Biochemist: Let me put both sequences down first. The target is a protein adenylyltransferase, or possibly one domain of it: MNAEEIKKKAVPILKRYGVARAGVFGSMARGDAGAGSDVDILVELPKGASLLDLAGLKIELEGGLGNEVDVLTYNSLYPLLKERILSEEVAIL
The starting binder is an antibody Fv, with heavy chain HC and light chain LC: VH: EVQLQQSGAELVRPGALVKLSCKASGFTITKYLIHWVKQRPEQGLELIGWIVAAVGGAIYDPKFQDKASITADTSSNTAYLQLSSLTSEDTAVYYCARFQLLSDTYWGQGTTLTVSS VL: DIKMTQSPSSMSASLGESVTITCKASRDIDKYVSWYQQKPWKSPKTLIYYADFLQDGVPSRFSGSGSGQDYSLTISSLESDDTATYYCLQSHKRPYTFGSGTKLELK

The predicted pose of the binder on its target:
């Protein structure tokens, strides 16, 4: 699965959760993902979204993609990790 | 095979409390969202809310916020709908369902609740 | 709340005909609509999700279409087994809301 396939399946789910900005990072973004690799997705949640919304989003993305998915928010990144993740991020939304 | 098996019909008095169950088989409820839906002939289908069983939190339609409590027991793979302060308006068939946007959807067989006057 | 205006409320049609059931949303719902079939004394069955995706195991004579505020379910080549009530559901904004239903009977 590549970033374009992830985008096609994930964008309808992301939009339903009010996400306006998202990207793929990690092995799928670098193009070195193996079989069984997680899909790593970075999202900007809308104002007022809860941790429950984030958990629901993760569950729906896993169902839609047929993969395990890690969902992170931009505010949850440690400063040094943020720079690395943003440098490899492939925008999907 | 994916199934949602709901508890049997209930006949209760006004003012009482009832807890309906929805046992999942063929999947683990922590991997999906479990929804509850109310159906009455004149009101049609109404979403009550759903549970994110993985974290034990539920989201409710505002009109059910003070009526319904949705919970789950992950060890028994079962979701629950509790209805309080029952009135004749609560007489309905209640469904649990596995709804997700791009995943297959499954419905339980329904539980008939009758609140006798 | 987003209101789903479903029409017609009931209809009759002959075997082999095509029928179309419509739902109009009070706001743009960006294809977040699903369609359900319910037979008497049975739970609803999903037919279509995300406006035009066919649920696995549903015959291809069922199809969905629409965008913006206007959506439809088309049933081609009607069979006697299609006698049921059909509902739409919007899942764009909470609270998610159902249409009032369309009762379809075969002559």
């Amino acid at each position: 699965m590549n970033a374009e396939e992830i985008k096609k399946k994930a964008v309808p789910i992301l939009k339903r959760y009010g996400v306006a900005r998202a990207g793929v990072f990690g092995s799928m973004a670098r193009g070195d993902a193996g079989a069984g690799s997680d899909v790593d997705i970075l999202v900007e949640l809308p104002k007022g979204a809860s941790l429950l919304d984030l958990a629901g989003l993760k569950i729906e993305l896993e169902g839609g993609l047929g993969n395990e998915v890690d969902v992170l928010t931009y505010n949850s990144l440690y400063p040094l990790l943020k720079e690395r993740i943003l440098s490899e991020e492939v925008a999907i939304l | 095979e994916v199934q949602l098996q709901q508890s049997g019909a209930e006949l209760v008095r006004p003012g009482a409390l009832v807890k309906l169950s929805c046992k999942a088989s063929g999947f683990t409820i922590t991997k999906y969202l479990i929804h509850w839906v109310k159906q009455r002939p004149e009101q049609g289908l109404e979403l009550i809310g759903w549970i994110v069983a993985a974290v034990g939190g539920a989201i409710y339609d505002p009109k059910f916020q003070d009526k319904a409590s949705i919970t789950a027991d992950t060890s028994s793979n079962t979701a629950y709908l509790q209805l309080s302060s029952l009135t004749s308006e609560d007489t309905a068939v209640y469904y649990c369902a596995r709804f997700q946007l791009l995943s297959d959807t499954y419905w339980g067989q329904g539980t008939t609740l009758t609140v006798s006057s | 709340d987003i209101k789903m205006t479903q029409s017609p409320s009931s209809m009759s049609a002959s075997l082999g005909e095509s029928v179309t059931i419509t739902c109009k949303a009070s706001r743009d719902i960006d294809k977040y609509v699903s369609w359900y079939q319910q037979k008497p004394w049975k739970s609803p069955k999903t037919l279509i999700y995300y406006a035009d995706f066919l649920q696995d195991g549903v015959p291809s004579r069922f199809s969905g279409s629409g965008s913006g505020q206007d959506y439809s379910l088309t049933i081609s080549s009607l069979e006697s087994d299609d006698t049921a009530t059909y509902y739409c559901l919007q899942s764009h904004k909470r609270p998610y809301t159902f249409g009032s239903g369309t009762k379809l009977e075969l002559k």

Structural biologist: Residue numbers run straight along each chain, not by an antibody scheme. Every structure and every outcome we discuss is a computed estimate, not a measurement, and would need confirming by experiment.

Biochemist: What does the starting site look like?

Structural biologist: The modelled site is mostly helical. One part of the target offers Pro12, Ile13 and Arg16; another offers Leu52, Asp53, Ala55, Ile59 and Glu60. HC Leu101 and Leu102 lie on the first part, with LC Tyr32 and Tyr50 beside them. HC Leu33, Val52, Val55 and Ile59 cover the second, where LC Arg94 also pairs with the target's Asp53.

Biochemist: The first trial is HC Q100M. Gln100 makes only loose contact with the target's Arg16, Ile59, Glu60 and Gly63. Would you keep the Q100M variant or drop it?

Structural biologist: Keep it; predicted binding improves, and this becomes the current lead. Met100 now rests firmly against the target's Ile59. A likely reason is that a nonpolar side chain suits that isoleucine better than a polar amide. HC Leu101 shifts as well, leaving Pro12 and Ile13 and touching Glu60.

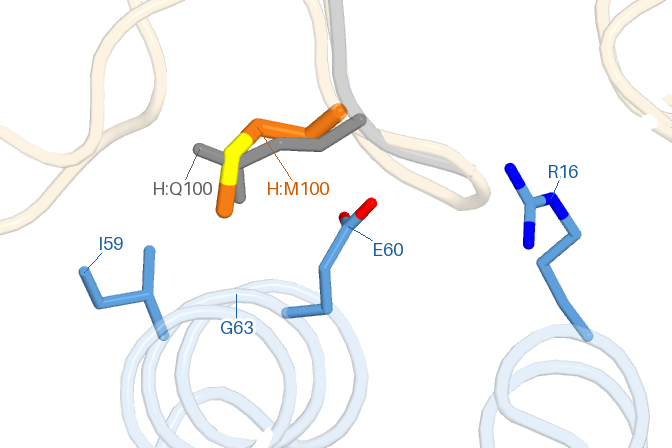
HC Q100M near the target's Arg16, Ile59, Glu60 and Gly63, with the old side chain in gray, the new one in orange and the target's residues in blue. Each close-up shows one of several predicted models, with close polar atoms joined by dashes; only those that persist from model to model count as bonds in the text.

Biochemist: Next is LC Y32D. Tyr32 lies against the target's Pro12 and Arg16, and its side chain hydrogen-bonds to the backbone of both. Does Y32D leave the predicted binding intact?

Structural biologist: No, the mutation is predicted to impair it, so the current lead stays. Asp32 keeps only a marginal contact with Arg16. The acid may sit near a positive charge, but it is probably too small to replace the tyrosine's broad aromatic contact. The salt bridge between HC Lys31 and the target's Glu68 also disappears from the model.

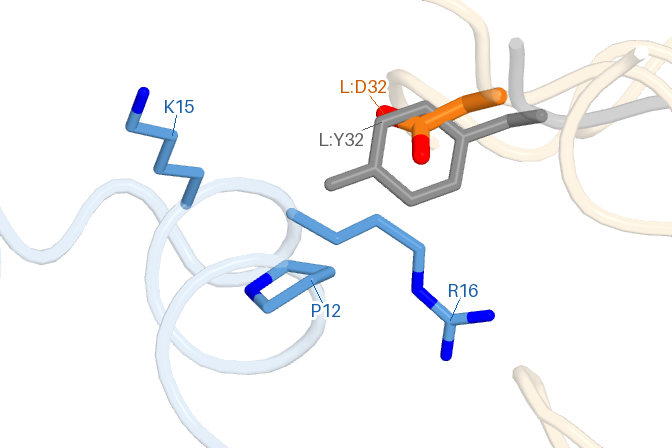
LC Y32D with the target's Pro12, Lys15 and Arg16.

Biochemist: Now HC S103W. In the current lead, Ser103 only grazes the target's Gly63. Statement: S103W would impair recognition of the target. True?

Structural biologist: True; recognition is predicted to be impaired, and by a large margin. The lead is unchanged. Trp103 does gain contact with Ile13 and Gly64, and LC Arg94 pairs with Asp53, so more contact doesn't mean a better prediction here. The indole's bulk may be hard to fit where a small serine sat.

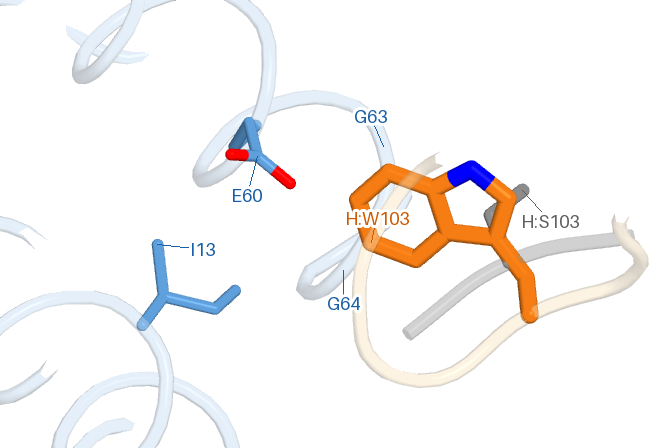
HC S103W with the target's Ile13, Glu60, Gly63 and Gly64.

Biochemist: HC V55A comes next. Val55 rests on the target's Ala55. Will the target be bound less tightly after V55A?

Structural biologist: No, more tightly, according to the prediction, so V55A joins Q100M in the current lead. The new alanine touches Leu52 and Ala55 only lightly. Elsewhere, HC Val52 reaches Gly56, and HC Leu101 is back on Pro12 and Ile13. The smaller side chain may let the neighbouring residues settle better, though the local contacts alone don't explain the gain.

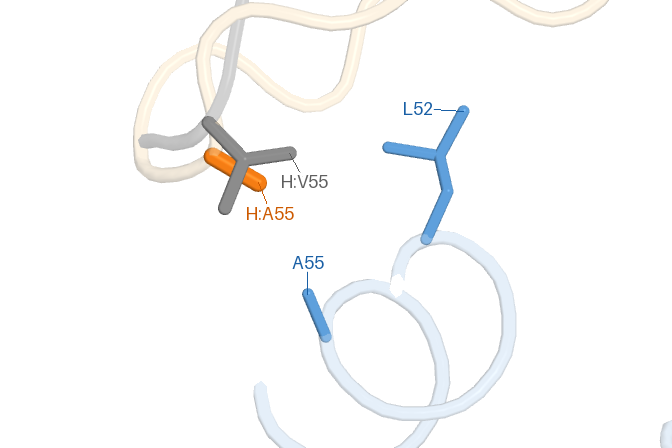
HC V55A with the target's Leu52 and Ala55.

Biochemist: Back to LC Tyr32, this time with Y32E. The tyrosine still covers Pro12 and Arg16, and its side chain now hydrogen-bonds to the backbone of Pro12. Does the predicted binding survive Y32E intact?

Structural biologist: No, it is expected to weaken, and the lead stands. Glu32 lies against Arg16 but loses Pro12 and the tyrosine's hydrogen bond. It is longer than aspartate and still falls short, which suggests that an acid near Arg16 can't stand in for the aromatic ring.

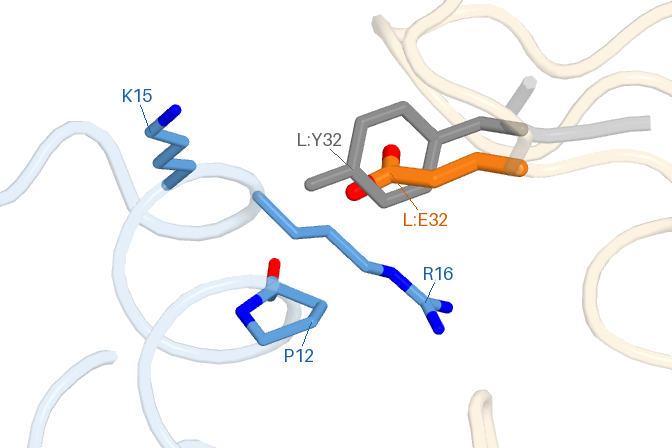
LC Y32E with the target's Pro12, Lys15 and Arg16.

Biochemist: HC M100I revisits the methionine, which rests on the target's Ile59. Would you keep the M100I variant or drop it?

Structural biologist: Drop it; predicted binding suffers. Ile100 touches Glu60 and Gly63 instead of Ile59. Both side chains are hydrophobic, so greasiness isn't the whole story. Isoleucine is shorter and branched, and probably can't follow the surface as flexible methionine does.

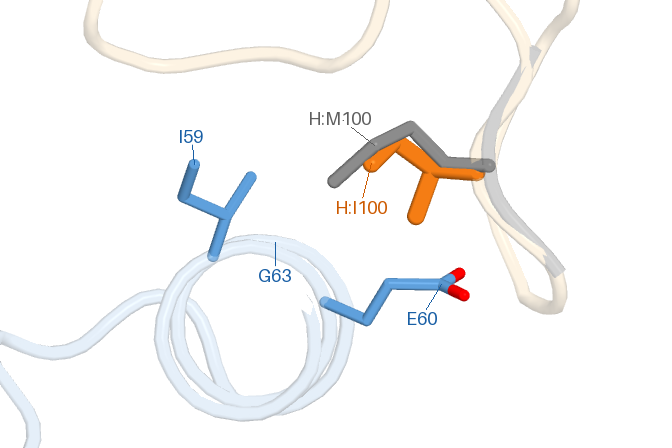
HC M100I with the target's Ile59, Glu60 and Gly63.

Biochemist: HC L33V is another small hydrophobic swap. Leu33 sits against the target's Ile59 and Glu60. Does L33V leave the predicted binding intact?

Structural biologist: No, it impairs binding severely in the prediction, so leucine stays in the lead. Val33 just brushes Ile59 and loses Glu60. The shorter side chain probably leaves the contact underfilled, even though HC Met100 picks up Glu60.

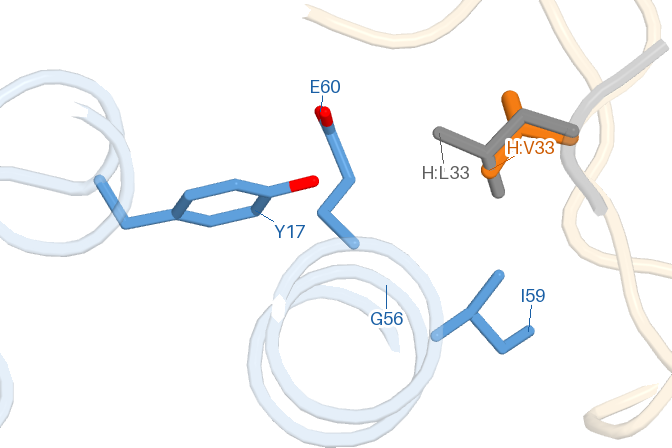
HC L33V with the target's Tyr17, Gly56, Ile59 and Glu60.

Biochemist: HC L101V makes the same swap in the third heavy-chain loop. Leu101 covers the target's Pro12, Ile13 and Arg16, and its backbone hydrogen-bonds to Glu60. Statement: L101V would impair recognition of the target. True?

Structural biologist: Not true; predicted recognition stays about steady. With no gain, the lead keeps leucine. Val101 holds Ile13, Arg16 and the backbone hydrogen bond, and trades Pro12 for Glu60. A slightly smaller hydrophobic residue seems to be enough here, unlike at HC position 33.

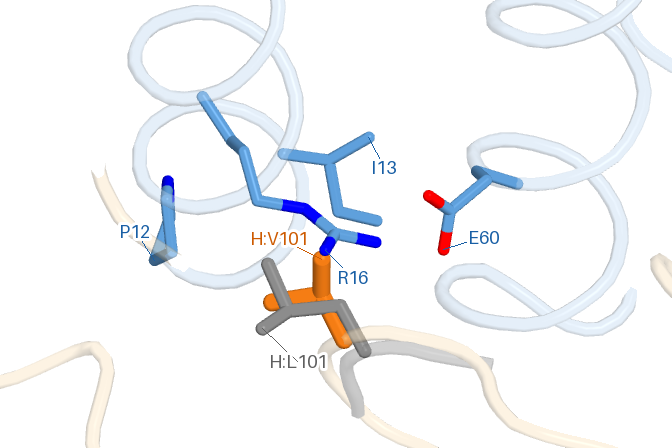
HC L101V with the target's Pro12, Ile13, Arg16 and Glu60.

Biochemist: LC R94K swaps one positive charge for another. Arg94 forms a salt bridge with the target's Asp53. Will the target be bound less tightly after R94K?

Structural biologist: No, about equally tightly in the prediction, and the lead is unchanged. Lys94 comes only loosely near Asp53, and the salt bridge is no longer seen. Keeping the positive charge close to an acid may be sufficient.

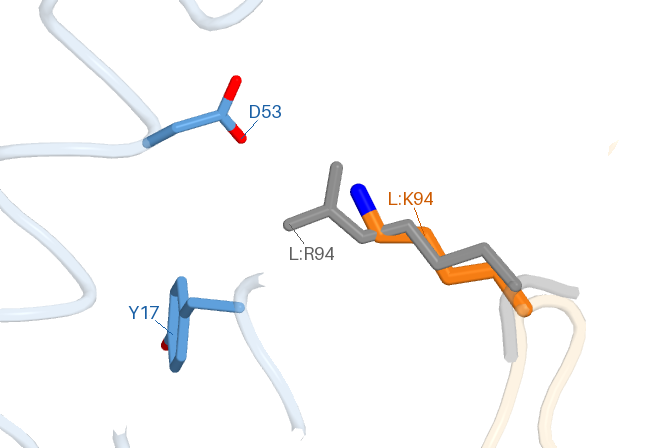
LC R94K with the target's Tyr17 and Asp53.

Biochemist: HC G57D adds a charged side chain where there was none. Gly57 has slight contact with the target's Leu52. Does the predicted binding survive G57D intact?

Structural biologist: No, it is predicted to weaken greatly, so glycine remains in the lead. Asp57 presses on Leu52, while HC Leu101 loses Pro12 and LC Arg94 loses its salt bridge with Asp53. An acid set against a leucine is a plausible mismatch.

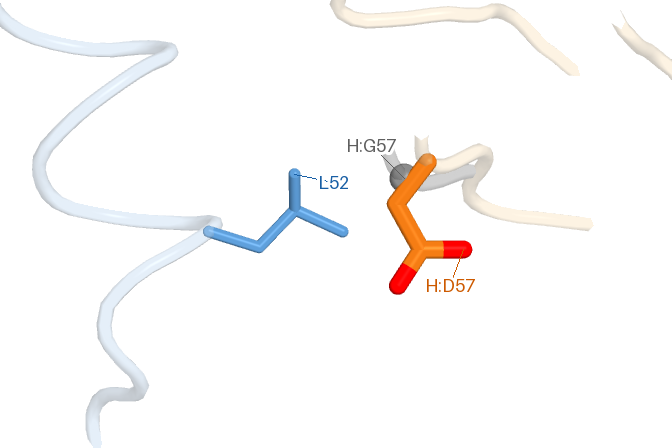
HC G57D with the target's Leu52.

Biochemist: HC L101P returns to the leucine that covers Pro12, Ile13 and Arg16 and whose backbone bonds to Glu60. Would you keep the L101P variant or drop it?

Structural biologist: Drop it; predicted binding suffers badly. The model can't place this variant on the target with any confidence, so there are no new contacts to interpret. Proline's rigid backbone may prevent the loop from taking the shape it needs.

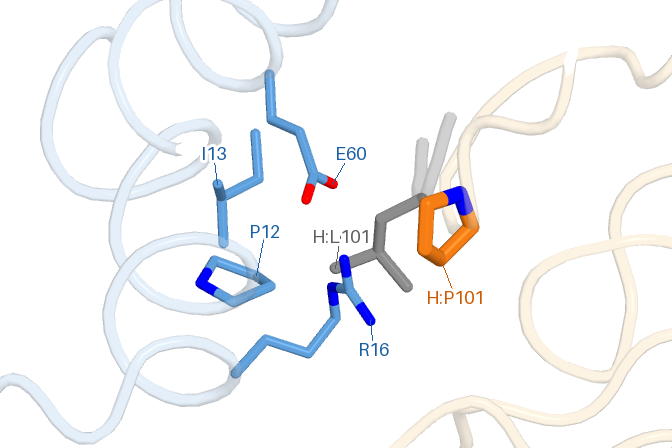
HC L101P with the target's Pro12, Ile13, Arg16 and Glu60.

Biochemist: LC S91Y puts a large aromatic residue where Ser91 has only faint contact with the target's Arg16. Does S91Y leave the predicted binding intact?

Structural biologist: Yes, essentially untouched, so the lead carries on without it. Tyr91 makes a backbone hydrogen bond to Arg16. HC Leu101 gives up Pro12 for Tyr17 and Glu60, and HC Met100 gains Glu60. These exchanges may roughly cancel out.

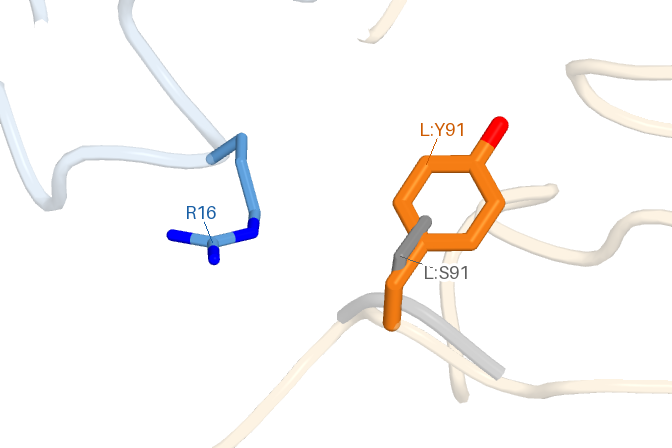
LC S91Y with the target's Arg16.

Biochemist: HC T105Q lies away from the interface, and Thr105 has no steady contact with the target. Statement: T105Q would impair recognition of the target. True?

Structural biologist: Not true; recognition is predicted to improve, and T105Q enters the current lead alongside Q100M and V55A. Gln105 doesn't steadily touch the target either. The one change seen is that HC Met100 now reaches Glu60 as well as Ile59. Any effect would have to be indirect, and the contacts don't explain it.

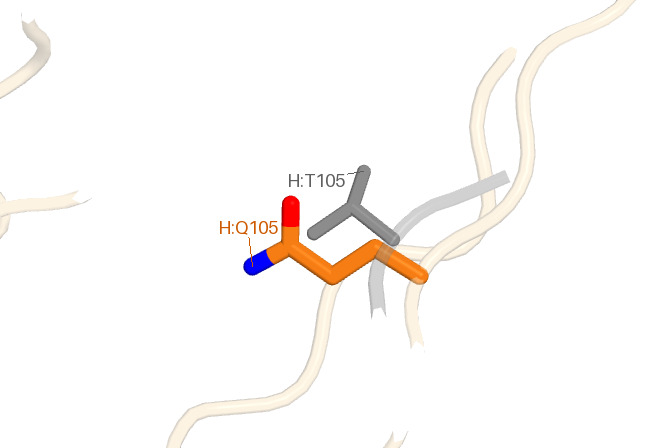
HC T105Q, with no target residue close enough to be drawn.

Biochemist: HC T30I replaces a polar residue with a greasy one. Thr30 only skims the target's Ile59. Will the target be bound less tightly after T30I?

Structural biologist: No, about equally tightly by the prediction, and the lead doesn't change. Ile30 skims Ile59 just as lightly. With so little contact either way, the added hydrophobic surface probably has little to act on.

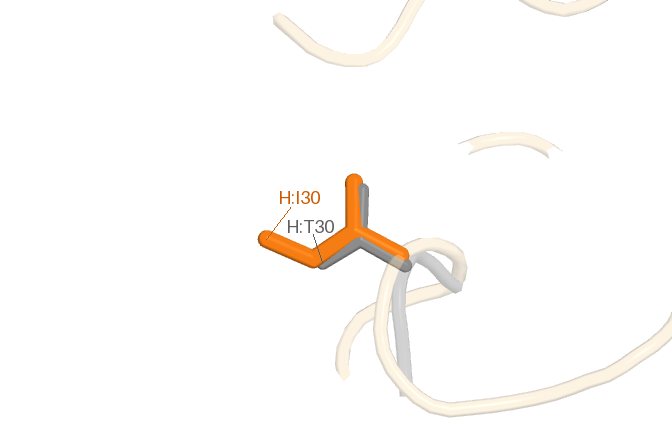
HC T30I, with no target residue close enough to be drawn.

Biochemist: HC V52F enlarges a residue that already rests on the target's Leu52 and Ala55. Does the predicted binding survive V52F intact?

Structural biologist: No, it is expected to weaken sharply, so valine stays. Phe52 touches Leu52, Ala55, Gly56 and Ile59, yet the binder's own HC Ile59 loses the target's Leu52. The ring is probably too bulky here and displaces a useful neighbour.

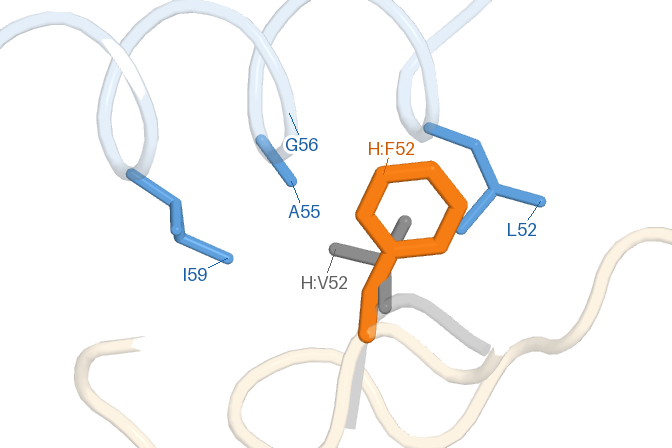
HC V52F with the target's Leu52, Ala55, Gly56 and Ile59.

Biochemist: HC A54S is a much smaller change. Ala54 lightly touches the target's Ile59. Would you keep the A54S variant or drop it?

Structural biologist: Either way; predicted binding barely shifts, and the lead keeps alanine. Ser54 lightly touches Ala55 and Ile59. One small side chain replaces another at a weak contact, so a neutral result is plausible.

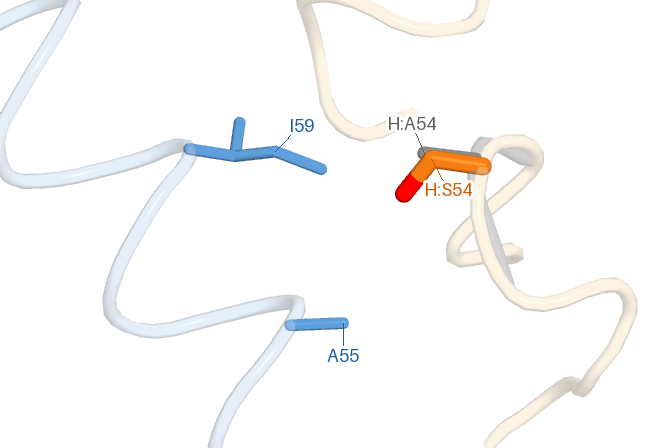
HC A54S with the target's Ala55 and Ile59.

Biochemist: HC L101H tests that leucine again, with its contacts to Pro12, Ile13 and Arg16 and its backbone hydrogen bond to Glu60. Does L101H leave the predicted binding intact?

Structural biologist: No, it is predicted to impair binding, and leucine stays in the lead. His101 keeps Pro12, Ile13 and the backbone bond but loses Arg16. Nearby, HC Leu102 lets go of Lys9 and Ile13, and LC Tyr50 leaves Pro12. A more polar ring probably suits this greasy patch less well than leucine or valine.

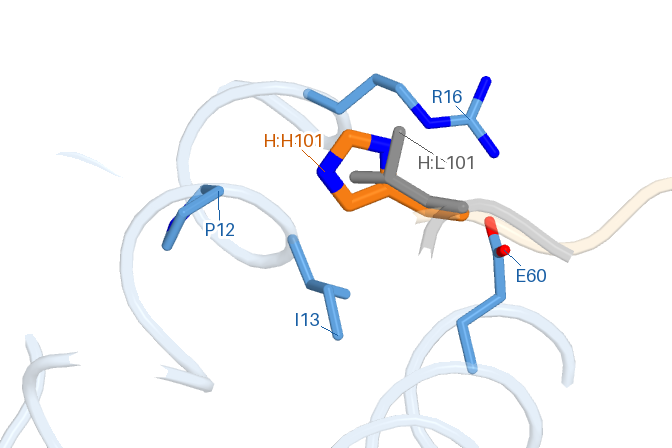
HC L101H with the target's Pro12, Ile13, Arg16 and Glu60.

Biochemist: So which design is best overall?

Structural biologist: The one carrying HC Q100M, V55A and T105Q, which is predicted to bind far better than the start: VH: EVQLQQSGAELVRPGALVKLSCKASGFTITKYLIHWVKQRPEQGLELIGWIVAAAGGAIYDPKFQDKASITADTSSNTAYLQLSSLTSEDTAVYYCARFMLLSDQYWGQGTTLTVSS VL: DIKMTQSPSSMSASLGESVTITCKASRDIDKYVSWYQQKPWKSPKTLIYYADFLQDGVPSRFSGSGSGQDYSLTISSLESDDTATYYCLQSHKRPYTFGSGTKLELK

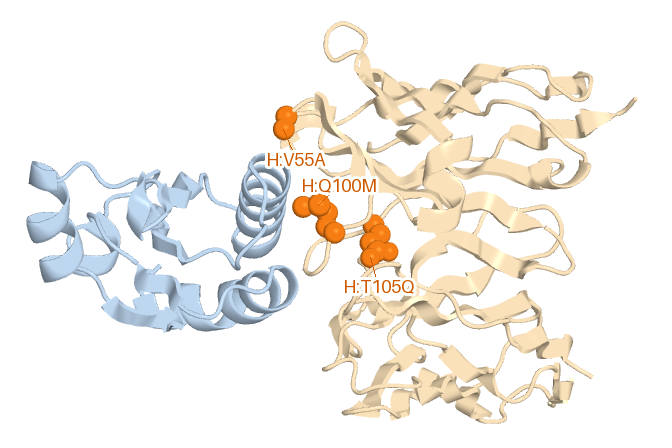
The whole final complex, with the target in pale blue, the binder in pale orange and the side chains that differ from the start as orange spheres.

Biochemist: What does this target want from a binder, then?

Structural biologist: Around the target's Ile59 and Glu60, the predictions favor long, flexible hydrophobic side chains: leucine at HC 33 and methionine at HC 100. Valine at 33 is too short, and both glutamine and isoleucine do worse at 100. Against Pro12 and Ile13, HC 101 needs a leucine or valine; histidine is poorer, and proline much worse.

Biochemist: And the light chain?

Structural biologist: Tyrosine at LC 32 is favored for covering Pro12 and Arg16, and neither acid replaces it. LC 94 accepts arginine or lysine near Asp53, and LC 91 accepts serine or tyrosine.

Biochemist: What should a designer avoid?

Structural biologist: Bulk or charge where the fit is close. The predictions disfavor phenylalanine at HC 52, tryptophan at HC 103 and aspartate at HC 57, even though each adds contacts. Alanine beats valine at HC 55, while HC 30 and 54 tolerate the changes tried. Glutamine at HC 105 is favored too, but for no visible reason, so I wouldn't draw a general rule from it. HC Lys31, Ile59 and Leu102 and LC Tyr50 also touch the target in the final model, but no mutation tests them, so their importance remains open.